An arginine on one helix of the bacterial addiction module toxin RelE marked the edge of this binding site, placing a positive charge beside a patch of leucine, isoleucine and aromatic side chains.

The RelE target sequence: MARVIYSNAALADFERIIEFLLQQAPDSAQSALEQIRGAVTILESYPEIGRRVDGERRELVVRYGASGYVALYRFDPVHNVARILRIRHQREAGYRD

The starting design, a 63-residue helical minibinder: MTALERLKQRLSAPQFITVKSFLGDGGEEAAEQIVSYLKDVRPEDEEESIREIVRELQEEAAQ

The predicted pose of the binder on its target:
């Protein structure tokens, strides 16, 4: 099975998303994180399931209730690693620093 | 006080929730290692150091 590894930027994106949820829907913050991480584990079995967005990068859409998140990742078939590069809410214009 | 409780007090809530999700069921031992490591980290470097520790934990678990 492929390994799934989160980059430092993706970890910072998680923190930003959790901070937003703690302000807007605090009871959902931990469960939203767990749902995103749980859904991303599909990449262990199907690392190329995400829609290609350019060269080697792909996006995986994650549903959580009425909300959606997008994980940007790259699959390295030589090392069998899916690297999560960024995470955003679907309503965001892009990825944030 | 457990190491997890010490991390919860030290980290921001978003950062603690993120870190805890990567520690899993055996998180107390990993939490003790993180607390010990942070003793040597400058305050301005703390957020980035925690992210690097989490990244390393992922790579170790994958081996």
């Amino acid at each position: 099975m492929a390994r799934v590894i989160y980059s430092n930027a993706a970890l910072a994106d998680f923190e930003r998303i959790i901070e937003f949820l703690l302000q807007q829907a605090p009871d959902s913050a931990q469960s939203a994180l767990e749902q995103i991480r749980g859904a991303v584990t599909i990449l262990e079995s199907y690392p190329e399931i995400g829609r290609r967005v350019d060269g080697e990068r792909r996006e995986l859409v994650v549903r959580y209730g009425a909300s959606g998140y997008v994980a940007l990742y790259r699959f390295d078939p030589v090392h069998n690693v899916a690297r999560i590069l960024r995470i955003r809410h679907q309503r965001e214009a892009g990825y944030r620093d | 006080m457990t190491a997890l409780e010490r991390l919860k007090q030290r980290l921001s809530a978003p950062q603690f929730i993120t870190v805890k999700s990567f520690l899993g069921d055996g998180g107390e031992e990993a939490a003790e290692q993180i607390v010990s490591y942070l003793k040597d980290v400058r305050p301005e470097d703390e957020e980035e150091s925690i992210r690097e520790i989490v990244r390393e934990l992922q790579e170790e678990a994958a081996q």

All structures and outcomes here came from a structure prediction model, so real binding may differ.

That arginine was target Arg37. At the start, binder helix 2 lay across the patch from target Leu22 to Arg37, while helix 4 reached target Leu11, Glu15 and the strand carrying Arg3, Ile5 and Tyr6.

## Mutant 1: Phe22Tyr

Phe22Tyr, in binder helix 2, gave a much poorer predicted binder than the start. Phenylalanine had rested against target Tyr6, Leu11 and Arg37, whereas the tyrosine version could not be placed reliably. The added hydroxyl may have lacked room or a hydrogen-bond partner.

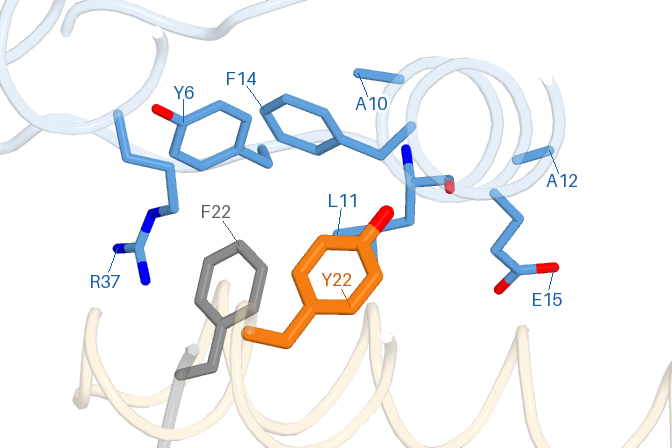
Phe22Tyr laid onto the earlier pose, with the old side chain gray, the new one orange and target residues, including Tyr6, Leu11 and Arg37, blue. Dashes in these pictures mark polar contacts in a single prediction; the discussion ignores those that don't recur across predictions.

## Mutant 2: Ala13Ser

Ala13Ser, also in helix 2, was far inferior by the score. Alanine had only grazed target Leu22, yet serine left no dependable pose. So slight a contact did not explain the loss, though serine's lower helix propensity might have contributed.

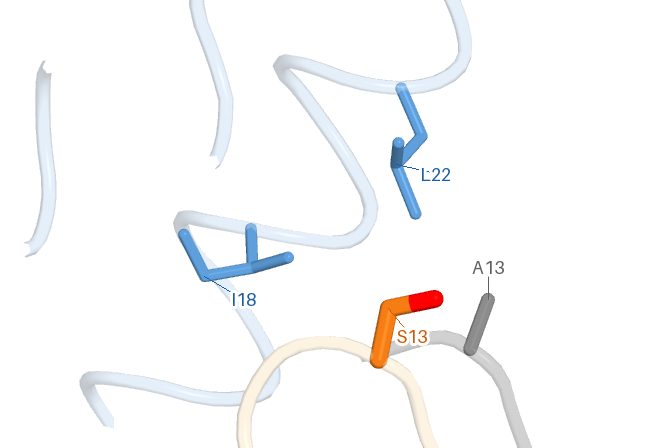
Ala13Ser overlaid on the earlier pose, near target Ile18 and Leu22.

## Mutant 3: Gly24Lys

With Gly24Lys in helix 2, the design was expected to be a much stronger binder, and it became the running best. Glycine had made no steady contact, while lysine formed a salt bridge with target Glu34.

The pose also shifted. Binder Ser21 gained a hydrogen bond and Asp25 a salt bridge, both to target Arg37, and binder Phe22 met target Phe14. Binder Arg51 let go of target Leu11, Ala12 and Glu15. The benefit may have come from this whole rearrangement as much as from the lysine's own charge pair.

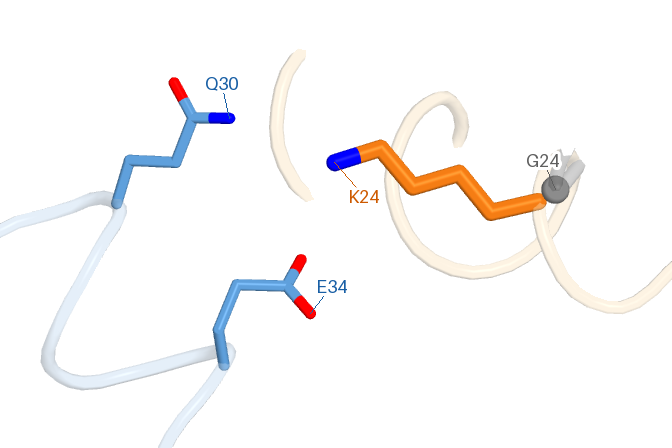
Gly24Lys with target Gln30 and Glu34.

## Mutant 4: Gln15Arg

Adding Gln15Arg in helix 2 left the design about level by the score, and it was not kept. A hydrogen bond to target Glu15 became a salt bridge, and a shifted pose added helix 4 contacts. However, binder Lys24 and Asp25 lost their salt bridges, so the gains and losses plausibly cancelled.

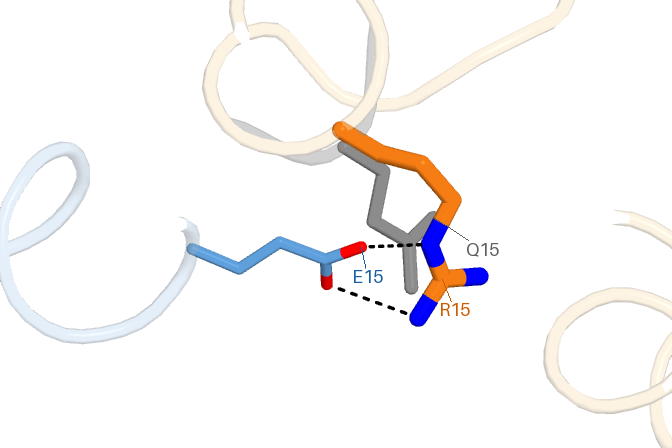
Gln15Arg with target Glu15.

## Mutant 5: Phe22Tyr

Tried again with Lys24 present, Phe22Tyr was far inferior to the running best by the score. Phenylalanine had now been touching target Phe14 as well as Tyr6, Leu11 and Arg37, and tyrosine again yielded no trustworthy pose. This suggested that the largely nonpolar pocket disfavored a hydroxyl in either arrangement.

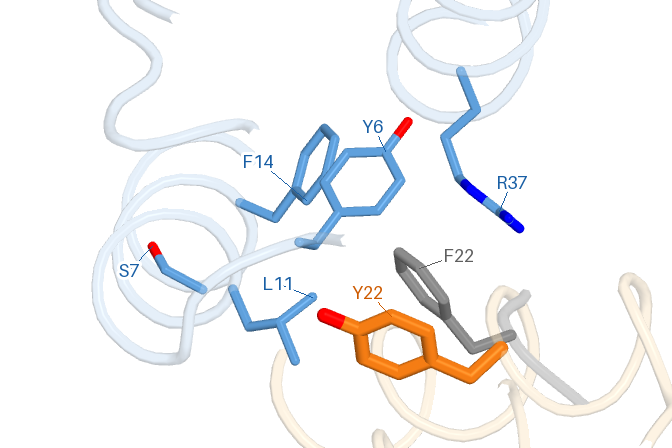
Phe22Tyr overlaid on the earlier pose, among target Tyr6, Leu11, Phe14 and Arg37.

## Mutant 6: Asp25Leu

The helix 2 replacement Asp25Leu was expected to make a much weaker binder. Aspartate had paired with target Arg37, and with leucine the docking became uncertain. A greasy side chain probably made a poor neighbor for that positive charge.

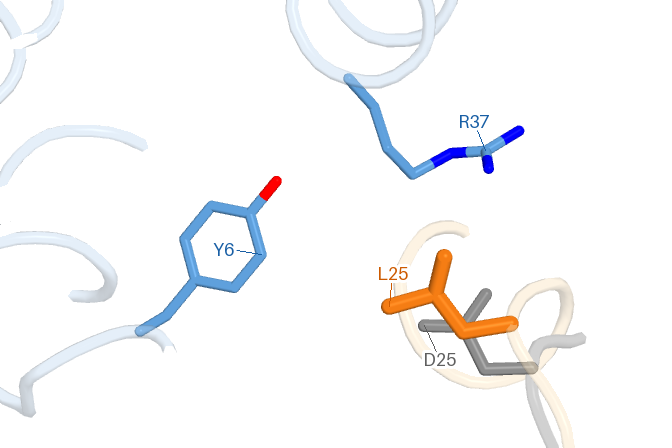
Asp25Leu with target Tyr6 and Arg37.

## Mutant 7: Tyr37Phe

In helix 3, Tyr37Phe produced a poorer predicted binder. The ring still lay against target Leu11, but the hydrogen bond to target Glu15 disappeared. Unlike at binder position 22, a hydroxyl seemed useful here, where a carboxylate could accept its hydrogen.

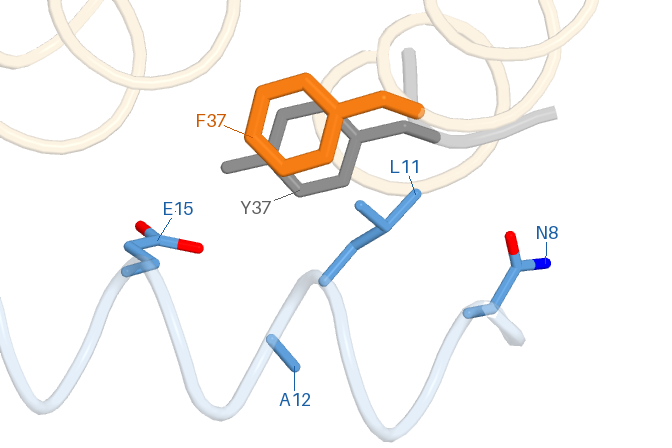
Tyr37Phe with target Asn8, Leu11, Ala12 and Glu15.

## Mutant 8: Pro14Arg

By the score, Pro14Arg in helix 2 was far inferior. Proline had nestled among target Glu15, Ile18, Glu19 and Leu22. Arginine gave no reliable complex despite the two nearby acids, suggesting that shape mattered more than charge.

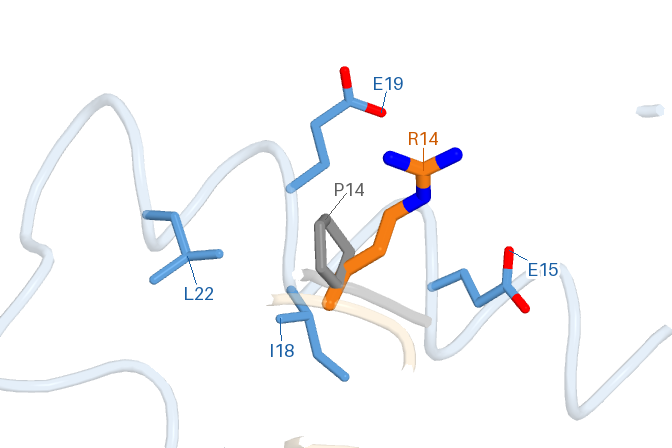
Pro14Arg with target Glu15, Ile18, Glu19 and Leu22.

## Mutant 9: Pro14Lys

Pro14Lys made a much poorer predicted binder. Proline's fit against the target helix gave way to an uncertain pose. Lysine is slimmer than arginine, but its flexible chain presumably could not stand in for a compact ring.

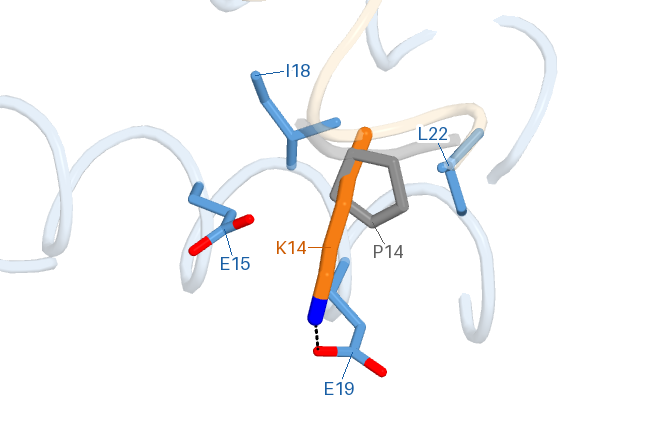
Pro14Lys with target Glu15, Ile18, Glu19 and Leu22.

## Mutant 10: Pro14Asn

The Pro14Asn mutant was expected to be a far weaker binder, and it too lacked a credible pose. Since asparagine is short and neutral, length and charge alone could not explain these losses. Proline's rigidity and its fit against target Ile18 and Leu22 seemed likelier factors.

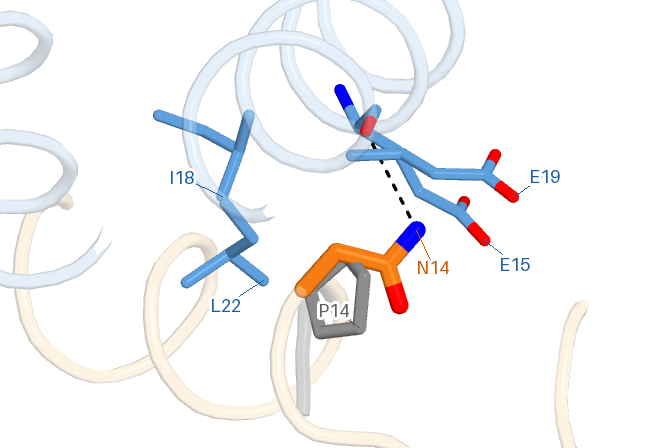
Pro14Asn with target Glu15, Ile18, Glu19 and Leu22.

## Mutant 11: Ile17Val

Ile17Val, in helix 2, was inferior by the score. Isoleucine had spanned target Ile18 and Leu22. Valine, one carbon smaller, kept the first but touched polar target Gln30 in place of Leu22, which probably gave poorer hydrophobic packing.

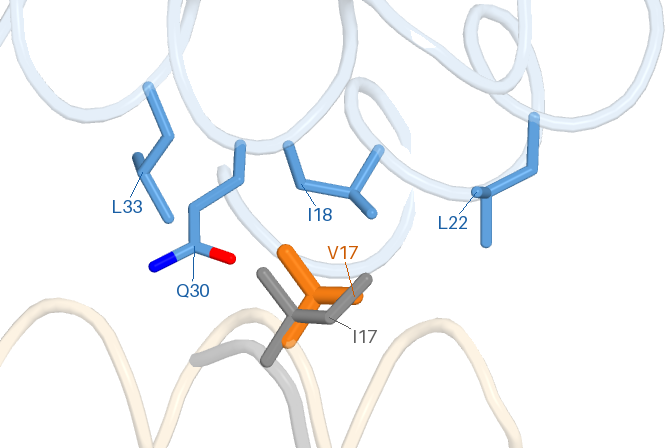
Ile17Val with target Ile18, Leu22, Gln30 and Leu33.

## Mutant 12: Glu29Lys

A much poorer predicted binder came from Glu29Lys in helix 3. Glutamate had formed a salt bridge with target Arg3, and the lysine version found no convincing placement. Reversing the charge likely turned attraction into repulsion.

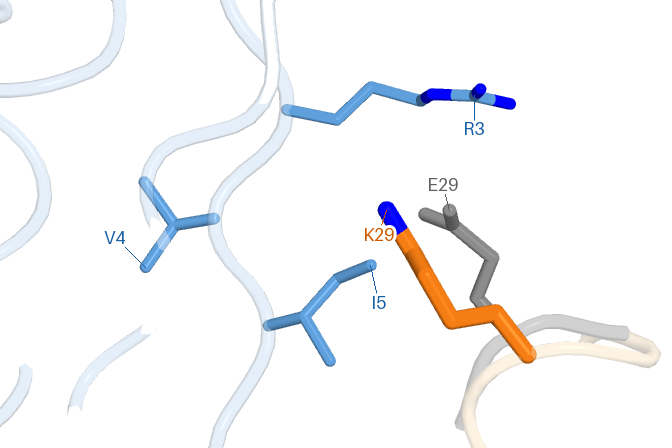
Glu29Lys with target Arg3, Val4 and Ile5.

## Mutant 13: Thr18Ile

Thr18Ile, in helix 2, was far superior by the score and joined Gly24Lys in the running best. Threonine had only brushed target Leu11, Phe14, Glu15, Ile18 and Leu33, whereas isoleucine packed against target Phe14, Glu15 and Ile18. A larger, nonpolar side chain apparently filled an underused hydrophobic space.

Helix 3 gained contacts too, with binder Gln33, Tyr37 and Asp40 meeting target Ile5, Glu15 and Asn8, respectively. Binder Phe22, meanwhile, lost touch with target Phe14.

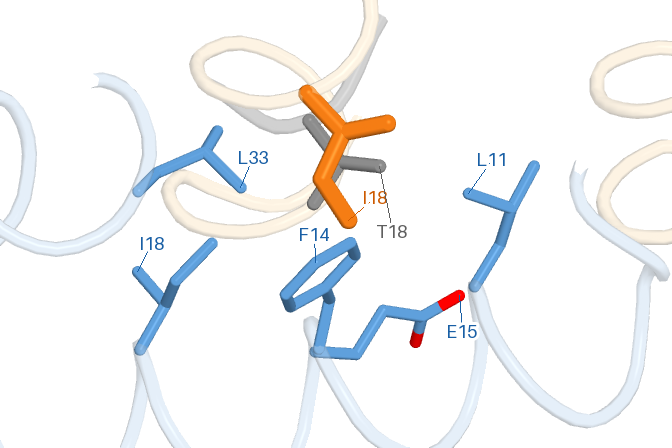
Thr18Ile with target Leu11, Phe14, Glu15, Ile18 and Leu33.

## Mutant 14: Pro14Met

Against the new running best, Pro14Met was expected to be a much weaker binder. Methionine kept target Glu15 and Ile18 but missed Glu19 and Leu22. The pose moved, separating binder Asp25 from target Arg37. Hydrophobicity alone evidently did not reproduce proline's fit.

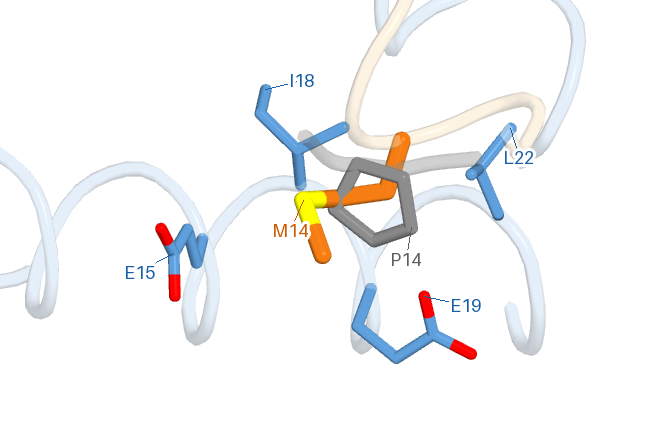
Pro14Met with target Glu15, Ile18, Glu19 and Leu22.

## Mutant 15: Gln15Met

Gln15Met yielded a far poorer predicted binder. Both side chains lay against target Glu15, but the pose shifted, bringing binder Glu47 near that like charge and breaking binder Asp25's salt bridge. As arginine had been tolerated earlier, this position may have preferred a polar hydrogen-bond donor.

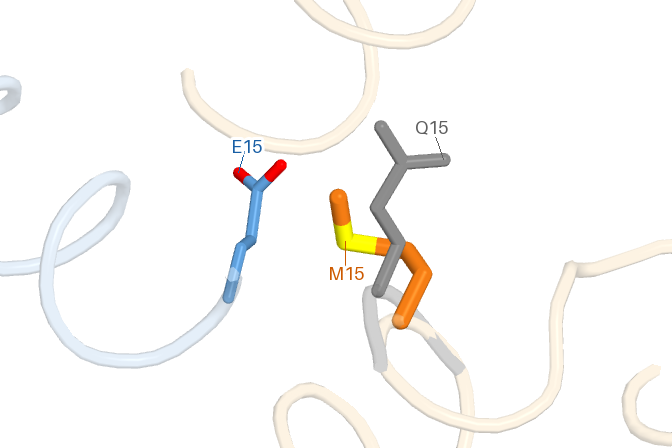
Gln15Met with target Glu15.

## Mutant 16: Asp40Asn

The helix 3 replacement Asp40Asn was greatly inferior by the score. Aspartate had touched target Asn8, while asparagine held no steady contact. The binder moved and lost its salt bridges to target Arg3 and Arg37. The carboxylate may have helped set the pose, although its one contact did not show how.

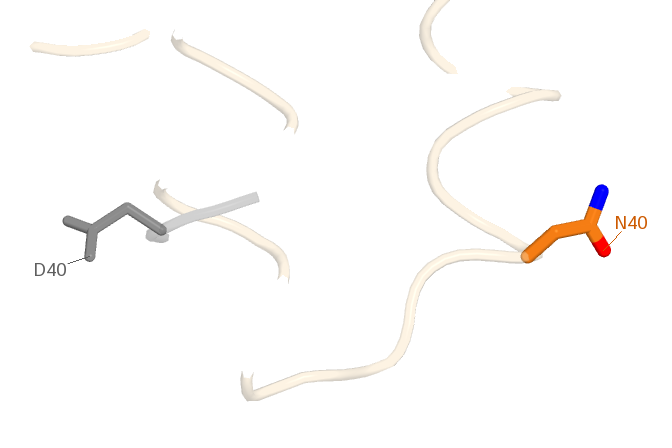
Asp40Asn with the old binder laid onto the new pose and no target residue close enough to draw.

## Mutant 17: Lys24Ser

Lys24Ser gave an about equally good predicted binder and was not adopted. By now lysine only skimmed target Glu34, as did serine, so the earlier salt bridge seemed dispensable. Part of the Gly24Lys gain may have come from removing a flexible glycine from the helix.

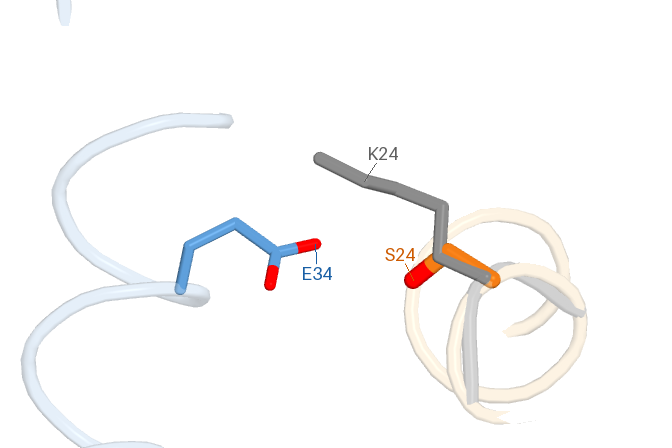
Lys24Ser with target Glu34.

## What the predictions favored

The overall best was mutant 13, carrying Gly24Lys and Thr18Ile. It was a far better predicted binder than the start, with a confidently modelled interface.

Its sequence: MTALERLKQRLSAPQFIIVKSFLKDGGEEAAEQIVSYLKDVRPEDEEESIREIVRELQEEAAQ

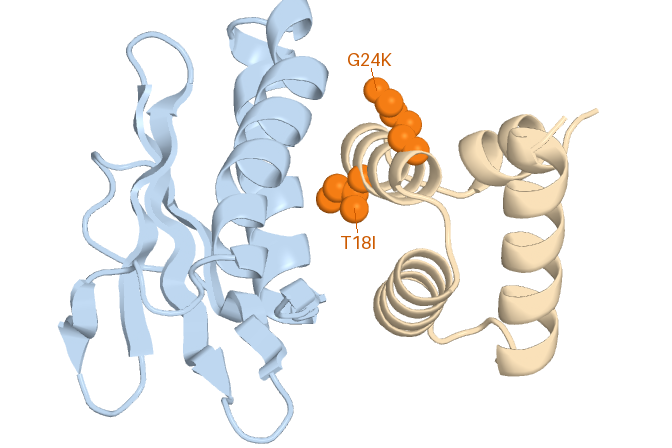
The whole final complex, with the target pale blue, the binder pale orange and the Gly24Lys and Thr18Ile side chains as orange spheres.

The predictions favored a closely fitted nonpolar face on binder helix 2. Pro14 and Ile17 covered target Ile18 and Leu22, binder Ile18 reached target Phe14, and binder Phe22 sat against target Tyr6 and Leu11.

Around that core, they favored matched polar groups: binder Ser21 and Asp25 for target Arg37, binder Glu29 for target Arg3, binder Gln15 and Tyr37 for target Glu15, and binder Ser36 and Asp40 for target Asn8. Binder position 24 accepted lysine or serine in the final setting.

The binder changes they disfavored were replacing Pro14, shortening Ile17, adding a hydroxyl at 13 or 22, removing the one at 37, putting methionine at 15, and giving up the negative charge at 25, 29 or 40.